Client: The target is an Enterococcus antitoxin VbhA domain-containing protein: MDKSINKLVRNYQLEKANLANTKQKIISAVLEGLVNQTEAMTVKEAREYINETFNQYCGIEEIRADVTKNFEEYISHRKLFS

The starting binder is an antibody Fv: VH: QVQLQESGPGLVKPSETLSLTCTVSGFSSSNYIIHWVRQAPGKGLEWLGVIATDGIAHYNTPFTSRLTISVDTSKNQFSLKLSSVTAADTAVYYCAREFKVYLDHWGQGTLVTVSS VL: EIVLTQSPDFQSVTPKEKVTITCRASQSVRFFLHWYQQKPDQSPKLLIKHVTILESGIPSRFSGSGSGTDFTLTINSLEAEDAATYYCQQMKSLPYTFGQGTKLEIK

This is the structural model for those sequences.
């Protein structure tokens, strides 16, 4: 394989890994913010906040979907002790 | 300042009941979620169960027939009872506080040895 | 039950080098993945919560990454006090589980 092609393939793999890391950092930071914002809310209020407020303002579909799934799991955890 | 302290007998005879207490203080909320975790000598961490101040508890599957976790909110005390113990139950027993679905504070642990 | 498998089980490391520890889950744990440090004869201590968030007071040389089933704890410049056993933990589904642990020693 030509040396210039090998360099391009390696660079593609590196950037793909960097993008995945950046995506996870964004998801974790957004979730931490949502957990803090909804801390004093009831489970019902927290669901309404996500569905009606946050989802309207998150413009990156992949991020929104992952955040929503994770937050529903967090809410489900709160219900273990109600 | 959140503090958890385990206490109980260090030695328990086989077939008897292991009984431990976790005393908690320094929480900013009256609703506590406390986990019990144990560690056999030289081994890893094993999750036993969890309870909140409302008395609702959840147990790890192998322990559902032998383990009881309870709370006395008037004393801020959480209790663990493990019946029919064997040498396999020898371990350091920890209690830990759950906050926002992670264990942010742990007690110092108490060693319980099961021996005749 | 979600099984967490750490790698390596043991690692002997030179000070100031980068250390990487992995944790693989048998099914997705989403962001409910945490890392704990346990020094000899001490209780576990929370290092990283929710995959990437450092607990207050933890040095910035520690970082977490990953998603879904594959997670990594990184120590960017190992110090002598970092010699300990490290555990990952999931709290997505009951029963909650820990990885088997990774012991780090200093060369």

Where do they meet?

Consultant: On a largely helical surface. All structures and binding effects here are computed predictions, not experimental findings. Numbering runs sequentially along each chain, with no antibody scheme.

The heavy chain's CDR-H1 and CDR-H2 loops gather around target Phe81, while CDR-H3 reaches target Val35, Asn36, Glu39, Tyr74 and His77. On the light chain, CDR-L1 covers target Leu31, Lys69, Asn70, Glu73 and Tyr74, CDR-L2 meets target Ser28, and CDR-L3 touches target Glu73, His77 and Leu80.

Client: In CDR-L1, light Arg30 lies against target Lys69 and Asn70 and forms a salt bridge with Glu73. Light Phe31 touches target Leu31 and Asn70, its backbone hydrogen-bonding to the latter. Is light Arg30→Lys/Phe31→Asp bad news for binding?

Consultant: Yes, predicted binding weakens, so the start remains the running best. No reliable pose emerges. Aspartate may be a poor neighbour for a leucine, but either substitution could be responsible.

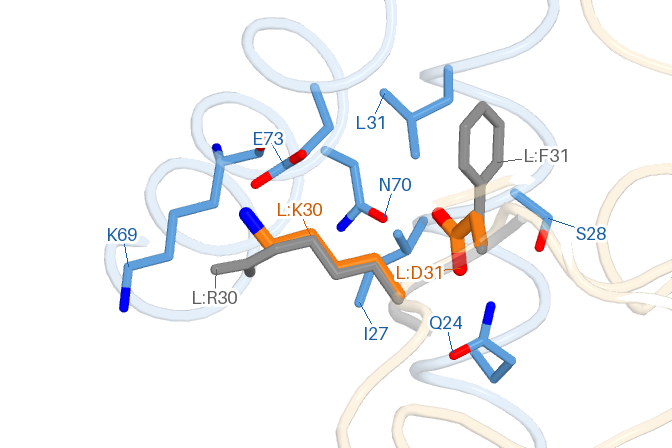
Light Arg30→Lys/Phe31→Asp laid onto the earlier pose near target Leu31, Asn70 and Glu73, with old side chains gray, new ones orange and target residues blue. These views use one predicted model apiece and draw its polar contacts as dashes; the text goes by what most predictions agree on, which may be fewer bonds.

Client: Heavy Lys100, in CDR-H3, touches target Val35, hydrogen-bonds to Asn36 and pairs with Glu39, while light Arg30 still pairs with target Glu73. True or false: heavy Lys100→Arg/light Arg30→Gln would favor binding.

Consultant: True, as modelled, and this becomes the running best. Heavy Arg100 keeps those partners and adds a salt bridge to target Glu32, plausibly because its broad charged tip can span both glutamates. Light Gln30 gives up its salt bridge but hydrogen-bonds to target Asn70. The credit belongs to the pair.

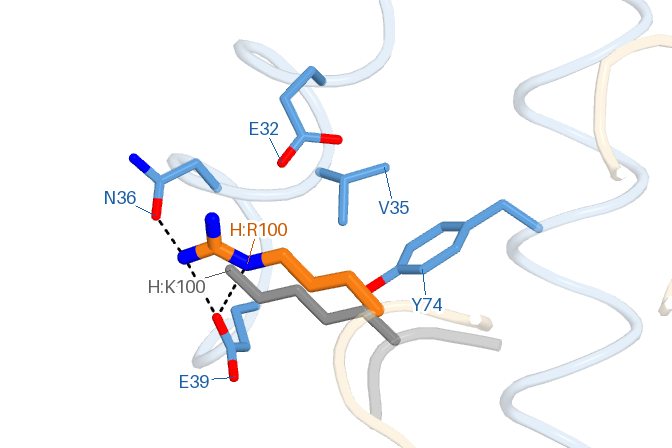
Heavy Lys100→Arg with target Glu32, Val35, Asn36 and Glu39.

Client: Light Val51, in CDR-L2, rests against target Gln24. Does the light Val51→Tyr variant lose or gain affinity?

Consultant: It loses predicted affinity, so valine stays. Tyrosine adds a hydrogen bond to target Gln24, but light His50, Thr52 and Ile53 lose contacts with target Ser28, Lys25 and Glu32, respectively. The large ring probably displaces the loop, costing more than its new bond returns.

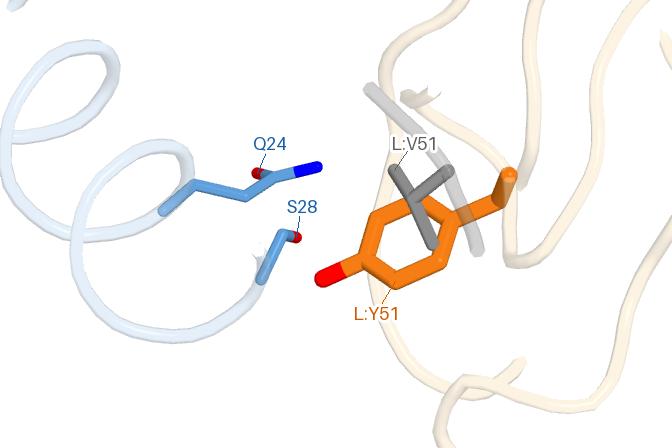
Light Val51→Tyr with target Gln24 and Ser28.

Client: Heavy His58, in CDR-H2, touches target Leu80 and Phe81 and hydrogen-bonds to the Leu80 backbone. Light His50, in CDR-L2, bonds to target Glu32 and, through its own backbone, Ser28. Does heavy His58→Tyr/light His50→Glu bring about stronger binding?

Consultant: No, computed binding weakens greatly, and both histidines stay. There is no trustworthy pose to inspect. Glutamate might repel target Glu32, or tyrosine might crowd Leu80; this round cannot separate them.

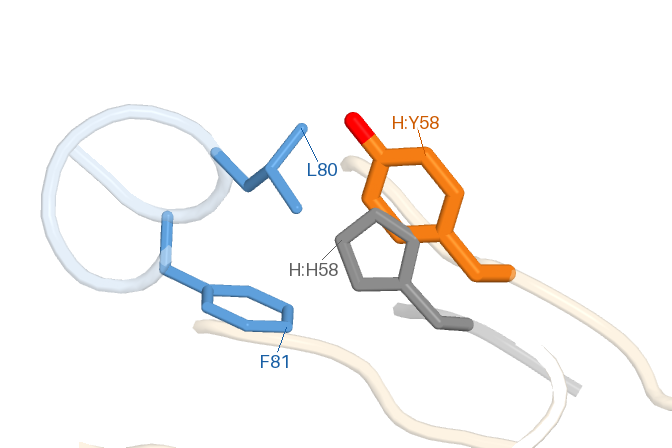
Heavy His58→Tyr beside target Leu80 and Phe81.

Client: Heavy Val101, in CDR-H3, sits against target Tyr74 and His77. If we introduced heavy Val101→Arg, should we expect an improvement?

Consultant: No, expect a decline, so valine is kept. The variant cannot be placed with confidence. A long, charged side chain presumably fits badly where a compact, nonpolar one meets these rings.

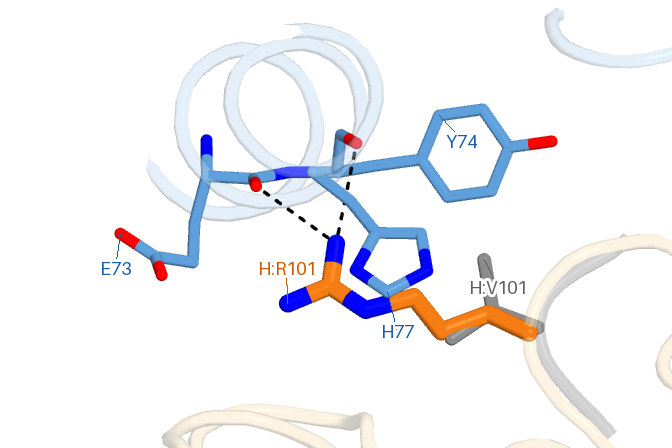
Heavy Val101→Arg with target Glu73, Tyr74 and His77.

Client: Light Phe32, in CDR-L1, leans on target Glu73 and Tyr74. Does light Phe32→Tyr sacrifice binding strength?

Consultant: No, predicted strength improves, making this the running best. Tyrosine retains the packing and hydrogen-bonds to the target backbone at Asn70 and Tyr74. Other contacts shift, including loss of the bond from light Gln30 to target Asn70. The likely benefit is a hydroxyl anchoring a ring that already fits.

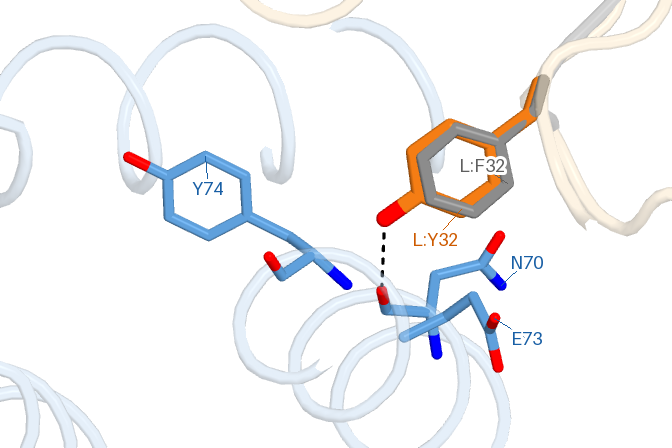
Light Phe32→Tyr with target Asn70, Glu73 and Tyr74.

Client: Heavy Val101 still touches target Tyr74 and His77, and light His50 bonds to target Ser28 and Glu32. True or false: heavy Val101→Ser/light His50→Ala would favor binding.

Consultant: False; it is predicted to disfavor binding strongly, and neither substitution is kept. With no dependable pose, I can only infer that serine offers too little nonpolar surface, that alanine forfeits the bond to target Glu32, or both.

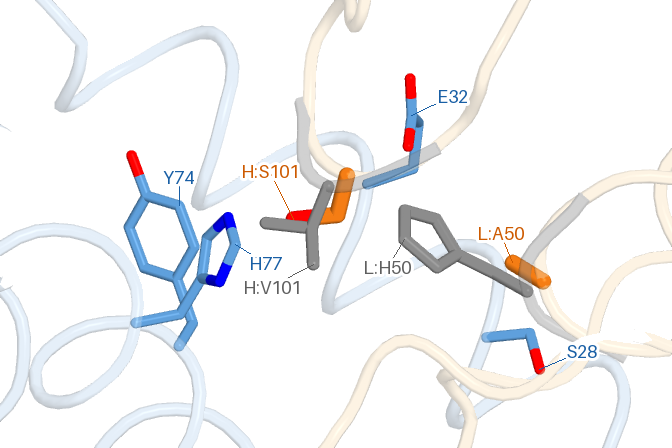
Heavy Val101→Ser/light His50→Ala with target Ser28, Glu32, Tyr74 and His77.

Client: Heavy Glu98, in CDR-H3, contacts target His77 and hydrogen-bonds to it. Could you tell me whether heavy Glu98→Thr loses or gains affinity?

Consultant: It loses a great deal of modelled affinity, so glutamate stays. The bound arrangement is uncertain, but threonine is shorter and uncharged, and probably cannot reach the histidine.

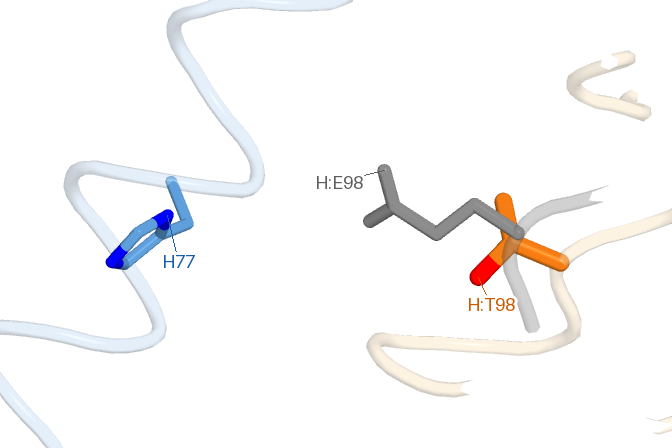
Heavy Glu98→Thr beside target His77.

Client: Light Tyr32 lies against target Glu73 and Tyr74 and bonds to the backbone of Asn70 and Tyr74. Is light Tyr32→Ile bad news for binding?

Consultant: Yes, very bad news in the prediction, and tyrosine remains. No convincing pose results. Phenylalanine also lacks the hydroxyl yet sits against this helix, which suggests that a branched side chain cannot stand in for the flat ring.

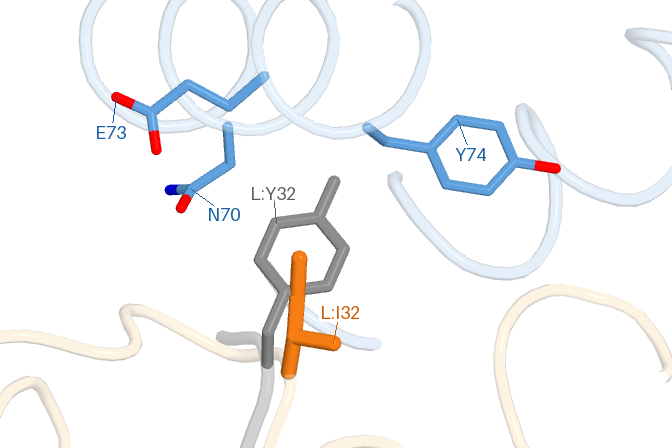
Light Tyr32→Ile with target Asn70, Glu73 and Tyr74.

Client: Light Phe31 now touches target Ser28, Leu31 and Asn70, with its backbone bonded to Asn70. Does light Phe31→Thr give stronger binding than the running best?

Consultant: Yes, stronger binding is predicted, and it becomes the running best. Threonine keeps the backbone bond and the contacts with target Ser28 and Leu31, adding hydrogen bonds to Gln24 and Asn70. Heavy Tyr102 also gains a bond to target Glu32. A small hydroxyl-bearing residue seems to suit this partly polar patch.

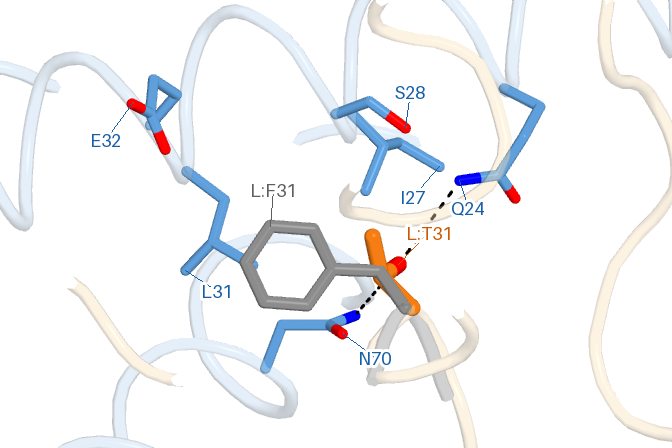
Light Phe31→Thr with target Gln24, Ser28, Leu31 and Asn70.

Client: Light Thr52, in CDR-L2, touches target Gln24 and Lys25 and hydrogen-bonds to Ser28. Should we expect light Thr52→Val to improve the binder?

Consultant: No, expect no meaningful change, so threonine stays. The similarly shaped valine keeps the packing without the bond to target Ser28. Bonds from light Thr31 to target Gln24 and light His50 to target Glu32 also disappear. These may be worth little, since water can satisfy the same groups.

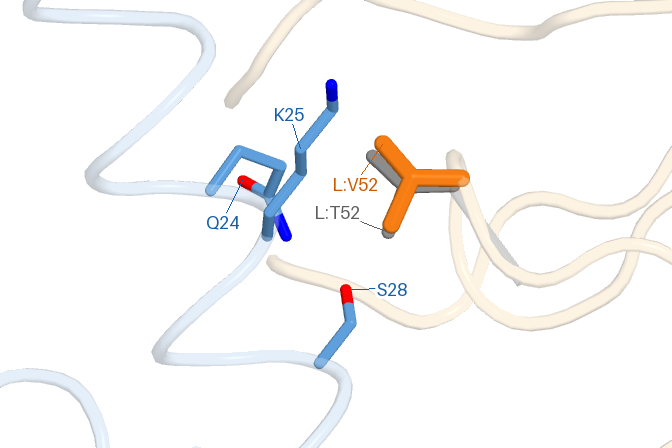
Light Thr52→Val with target Gln24, Lys25 and Ser28.

Client: Light Gln30 touches target Lys69 and Glu73, and light Thr31 bonds to target Gln24 and Asn70. Does light Gln30→Tyr/Thr31→Phe sacrifice binding strength?

Consultant: Yes, computed strength drops, and the running best stands. Tyrosine adds contact with target Asn70, but phenylalanine lacks threonine's side-chain bonds, and heavy Arg100 and Tyr102 lose their links to target Glu32. That fits the earlier preference for threonine over phenylalanine, leaving the tyrosine's own effect unclear.

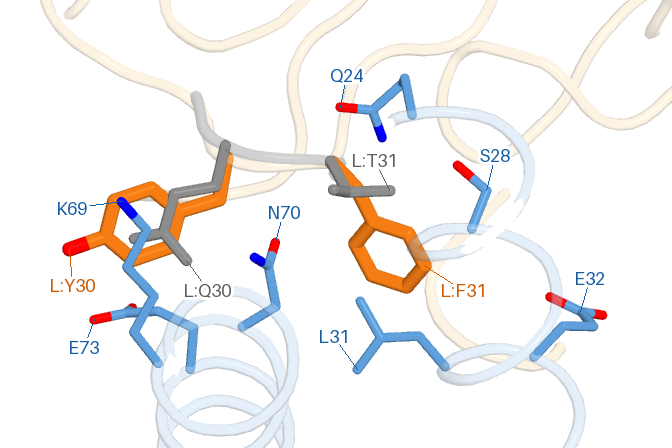
Light Gln30→Tyr/Thr31→Phe with target Gln24, Leu31, Lys69, Asn70 and Glu73.

Client: Light Tyr32 now nestles among target Leu31, Asn70, Glu73 and Tyr74, still bonded to the target backbone. May I ask whether light Tyr32→Lys is bad news?

Consultant: It is, with a large predicted loss, so tyrosine is retained. The pose is unresolved. Lysine might look like a partner for target Glu73, but any attraction apparently fails to replace the ring and its hydroxyl.

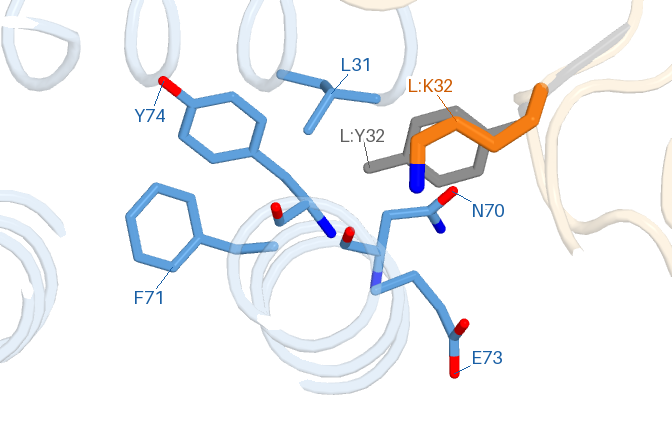
Light Tyr32→Lys laid onto the earlier pose near target Leu31, Asn70, Glu73 and Tyr74.

Client: Heavy Asp54, in CDR-H2, only grazes target Phe81 and Ser82. Light Thr31 touches target Ser28 and Leu31 and bonds to Gln24 and Asn70. True or false: heavy Asp54→Asn/light Thr31→Tyr would favor binding.

Consultant: True, by prediction, and both enter the running best. Heavy Asn54 hydrogen-bonds to the backbone of target Phe81, perhaps because its amide can donate a bond where aspartate cannot. Heavy Ile56 gains contact with target Ser82. Light Tyr31 sits much as phenylalanine does, while threonine's side-chain bonds and the heavy-chain links to target Glu32 go. The gains seem to outweigh these losses, but neither substitution is assessed alone.

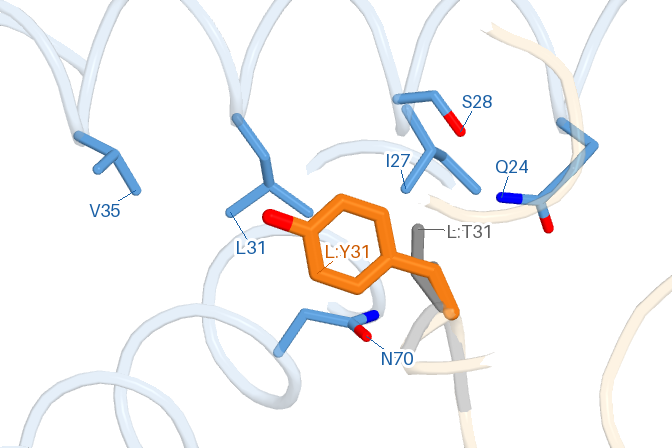
Light Thr31→Tyr with target Gln24, Ser28, Leu31 and Asn70.

Client: Heavy Arg100 engages target Val35, Asn36 and Glu39, and heavy Val101 meets target Tyr74 and His77. Does heavy Arg100→Thr/Val101→Gln lose or gain affinity?

Consultant: Predicted affinity falls sharply, and the pair is dropped. No credible pose is available. Threonine cannot make the salt bridge, and glutamine puts a polar group where valine packs, so either could contribute.

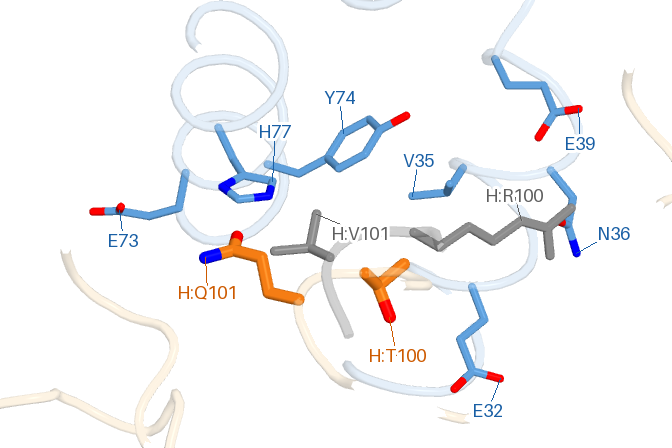
Heavy Arg100→Thr/Val101→Gln with target Asn36, Glu39, Tyr74 and His77.

Client: The backbone of light His50 bonds to target Ser28, and light Lys92, in CDR-L3, forms a salt bridge with target Glu73. Does light His50→Tyr/Lys92→His bring about stronger binding?

Consultant: No, modelled binding roughly matches the running best, which stays. Tyrosine keeps the backbone bond and adds packing against target Leu31 and Glu32; histidine touches Glu73 without the salt bridge. Gain and loss may cancel, or both may be small.

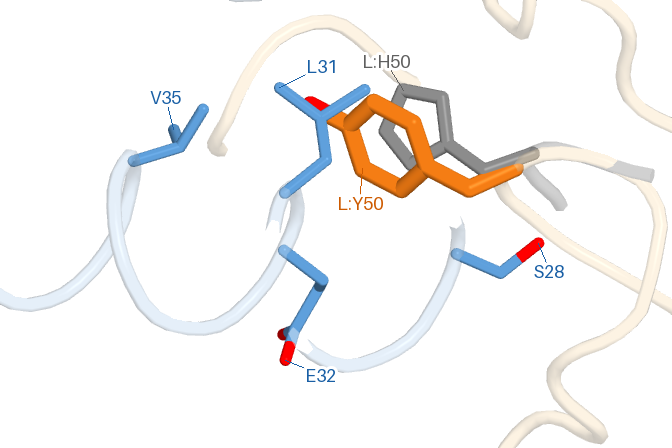
Light His50→Tyr with target Ser28, Leu31, Glu32 and Val35.

Client: Heavy Ile51, in CDR-H2, hardly reaches target Phe81. Light Tyr32 touches target Glu73 and bonds to the backbone of Asn70 and Tyr74. With heavy Ile51→Leu/light Tyr32→Lys, should we expect an improvement?

Consultant: No, expect a steep decline; neither is carried forward. The variant has no well-defined pose. This lysine is very damaging alone in an earlier round, so it probably suffices to explain the result. The leucine's effect is unknown.

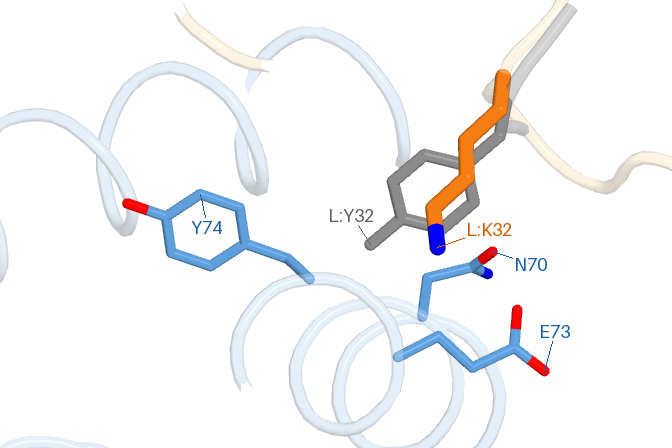
Light Tyr32→Lys with target Asn70, Glu73 and Tyr74.

Client: Which design ranks best overall?

Consultant: The one carrying heavy Asp54→Asn/Lys100→Arg and light Arg30→Gln/Phe31→Tyr/Phe32→Tyr. Its predicted binding is far better than the start's, and its interface is modelled with confidence.

Its sequence is: VH: QVQLQESGPGLVKPSETLSLTCTVSGFSSSNYIIHWVRQAPGKGLEWLGVIATNGIAHYNTPFTSRLTISVDTSKNQFSLKLSSVTAADTAVYYCAREFRVYLDHWGQGTLVTVSS VL: EIVLTQSPDFQSVTPKEKVTITCRASQSVQYYLHWYQQKPDQSPKLLIKHVTILESGIPSRFSGSGSGTDFTLTINSLEAEDAATYYCQQMKSLPYTFGQGTKLEIK

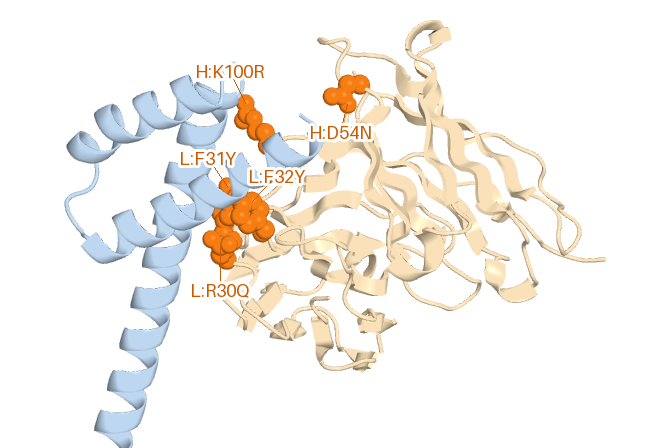
The whole final complex, with the target pale blue, the binder pale orange and side chains that differ from the start as orange spheres.

Client: What does this target want from a binder?

Consultant: The predictions favor a close fit along the target helix from Asn70 to His77. Light position 32 needs an aromatic ring, preferably tyrosine, which also bonds to the backbone. Heavy 98 favors glutamate facing target His77, and heavy 101 a compact, nonpolar valine against Tyr74 and His77.

Paired substitutions support, less directly, arginine at heavy 100 by target Glu39, glutamine at light 30, and asparagine at heavy 54 beside target Phe81, which heavy Ile33, Val50, Ala52, Ile56 and His58 surround. Light 31 favors threonine over phenylalanine, and accepts tyrosine alongside heavy Asn54. Light 52 takes threonine or valine about equally.

The predictions argue against isoleucine or lysine at light 32, threonine at heavy 98, arginine at heavy 101 and a bulky tyrosine at light 51. Polar residues at heavy 101 and acidic ones at light 31 or 50 are also suspect, though seen only in pairs. A new hydrogen bond appears most useful when the surrounding packing survives.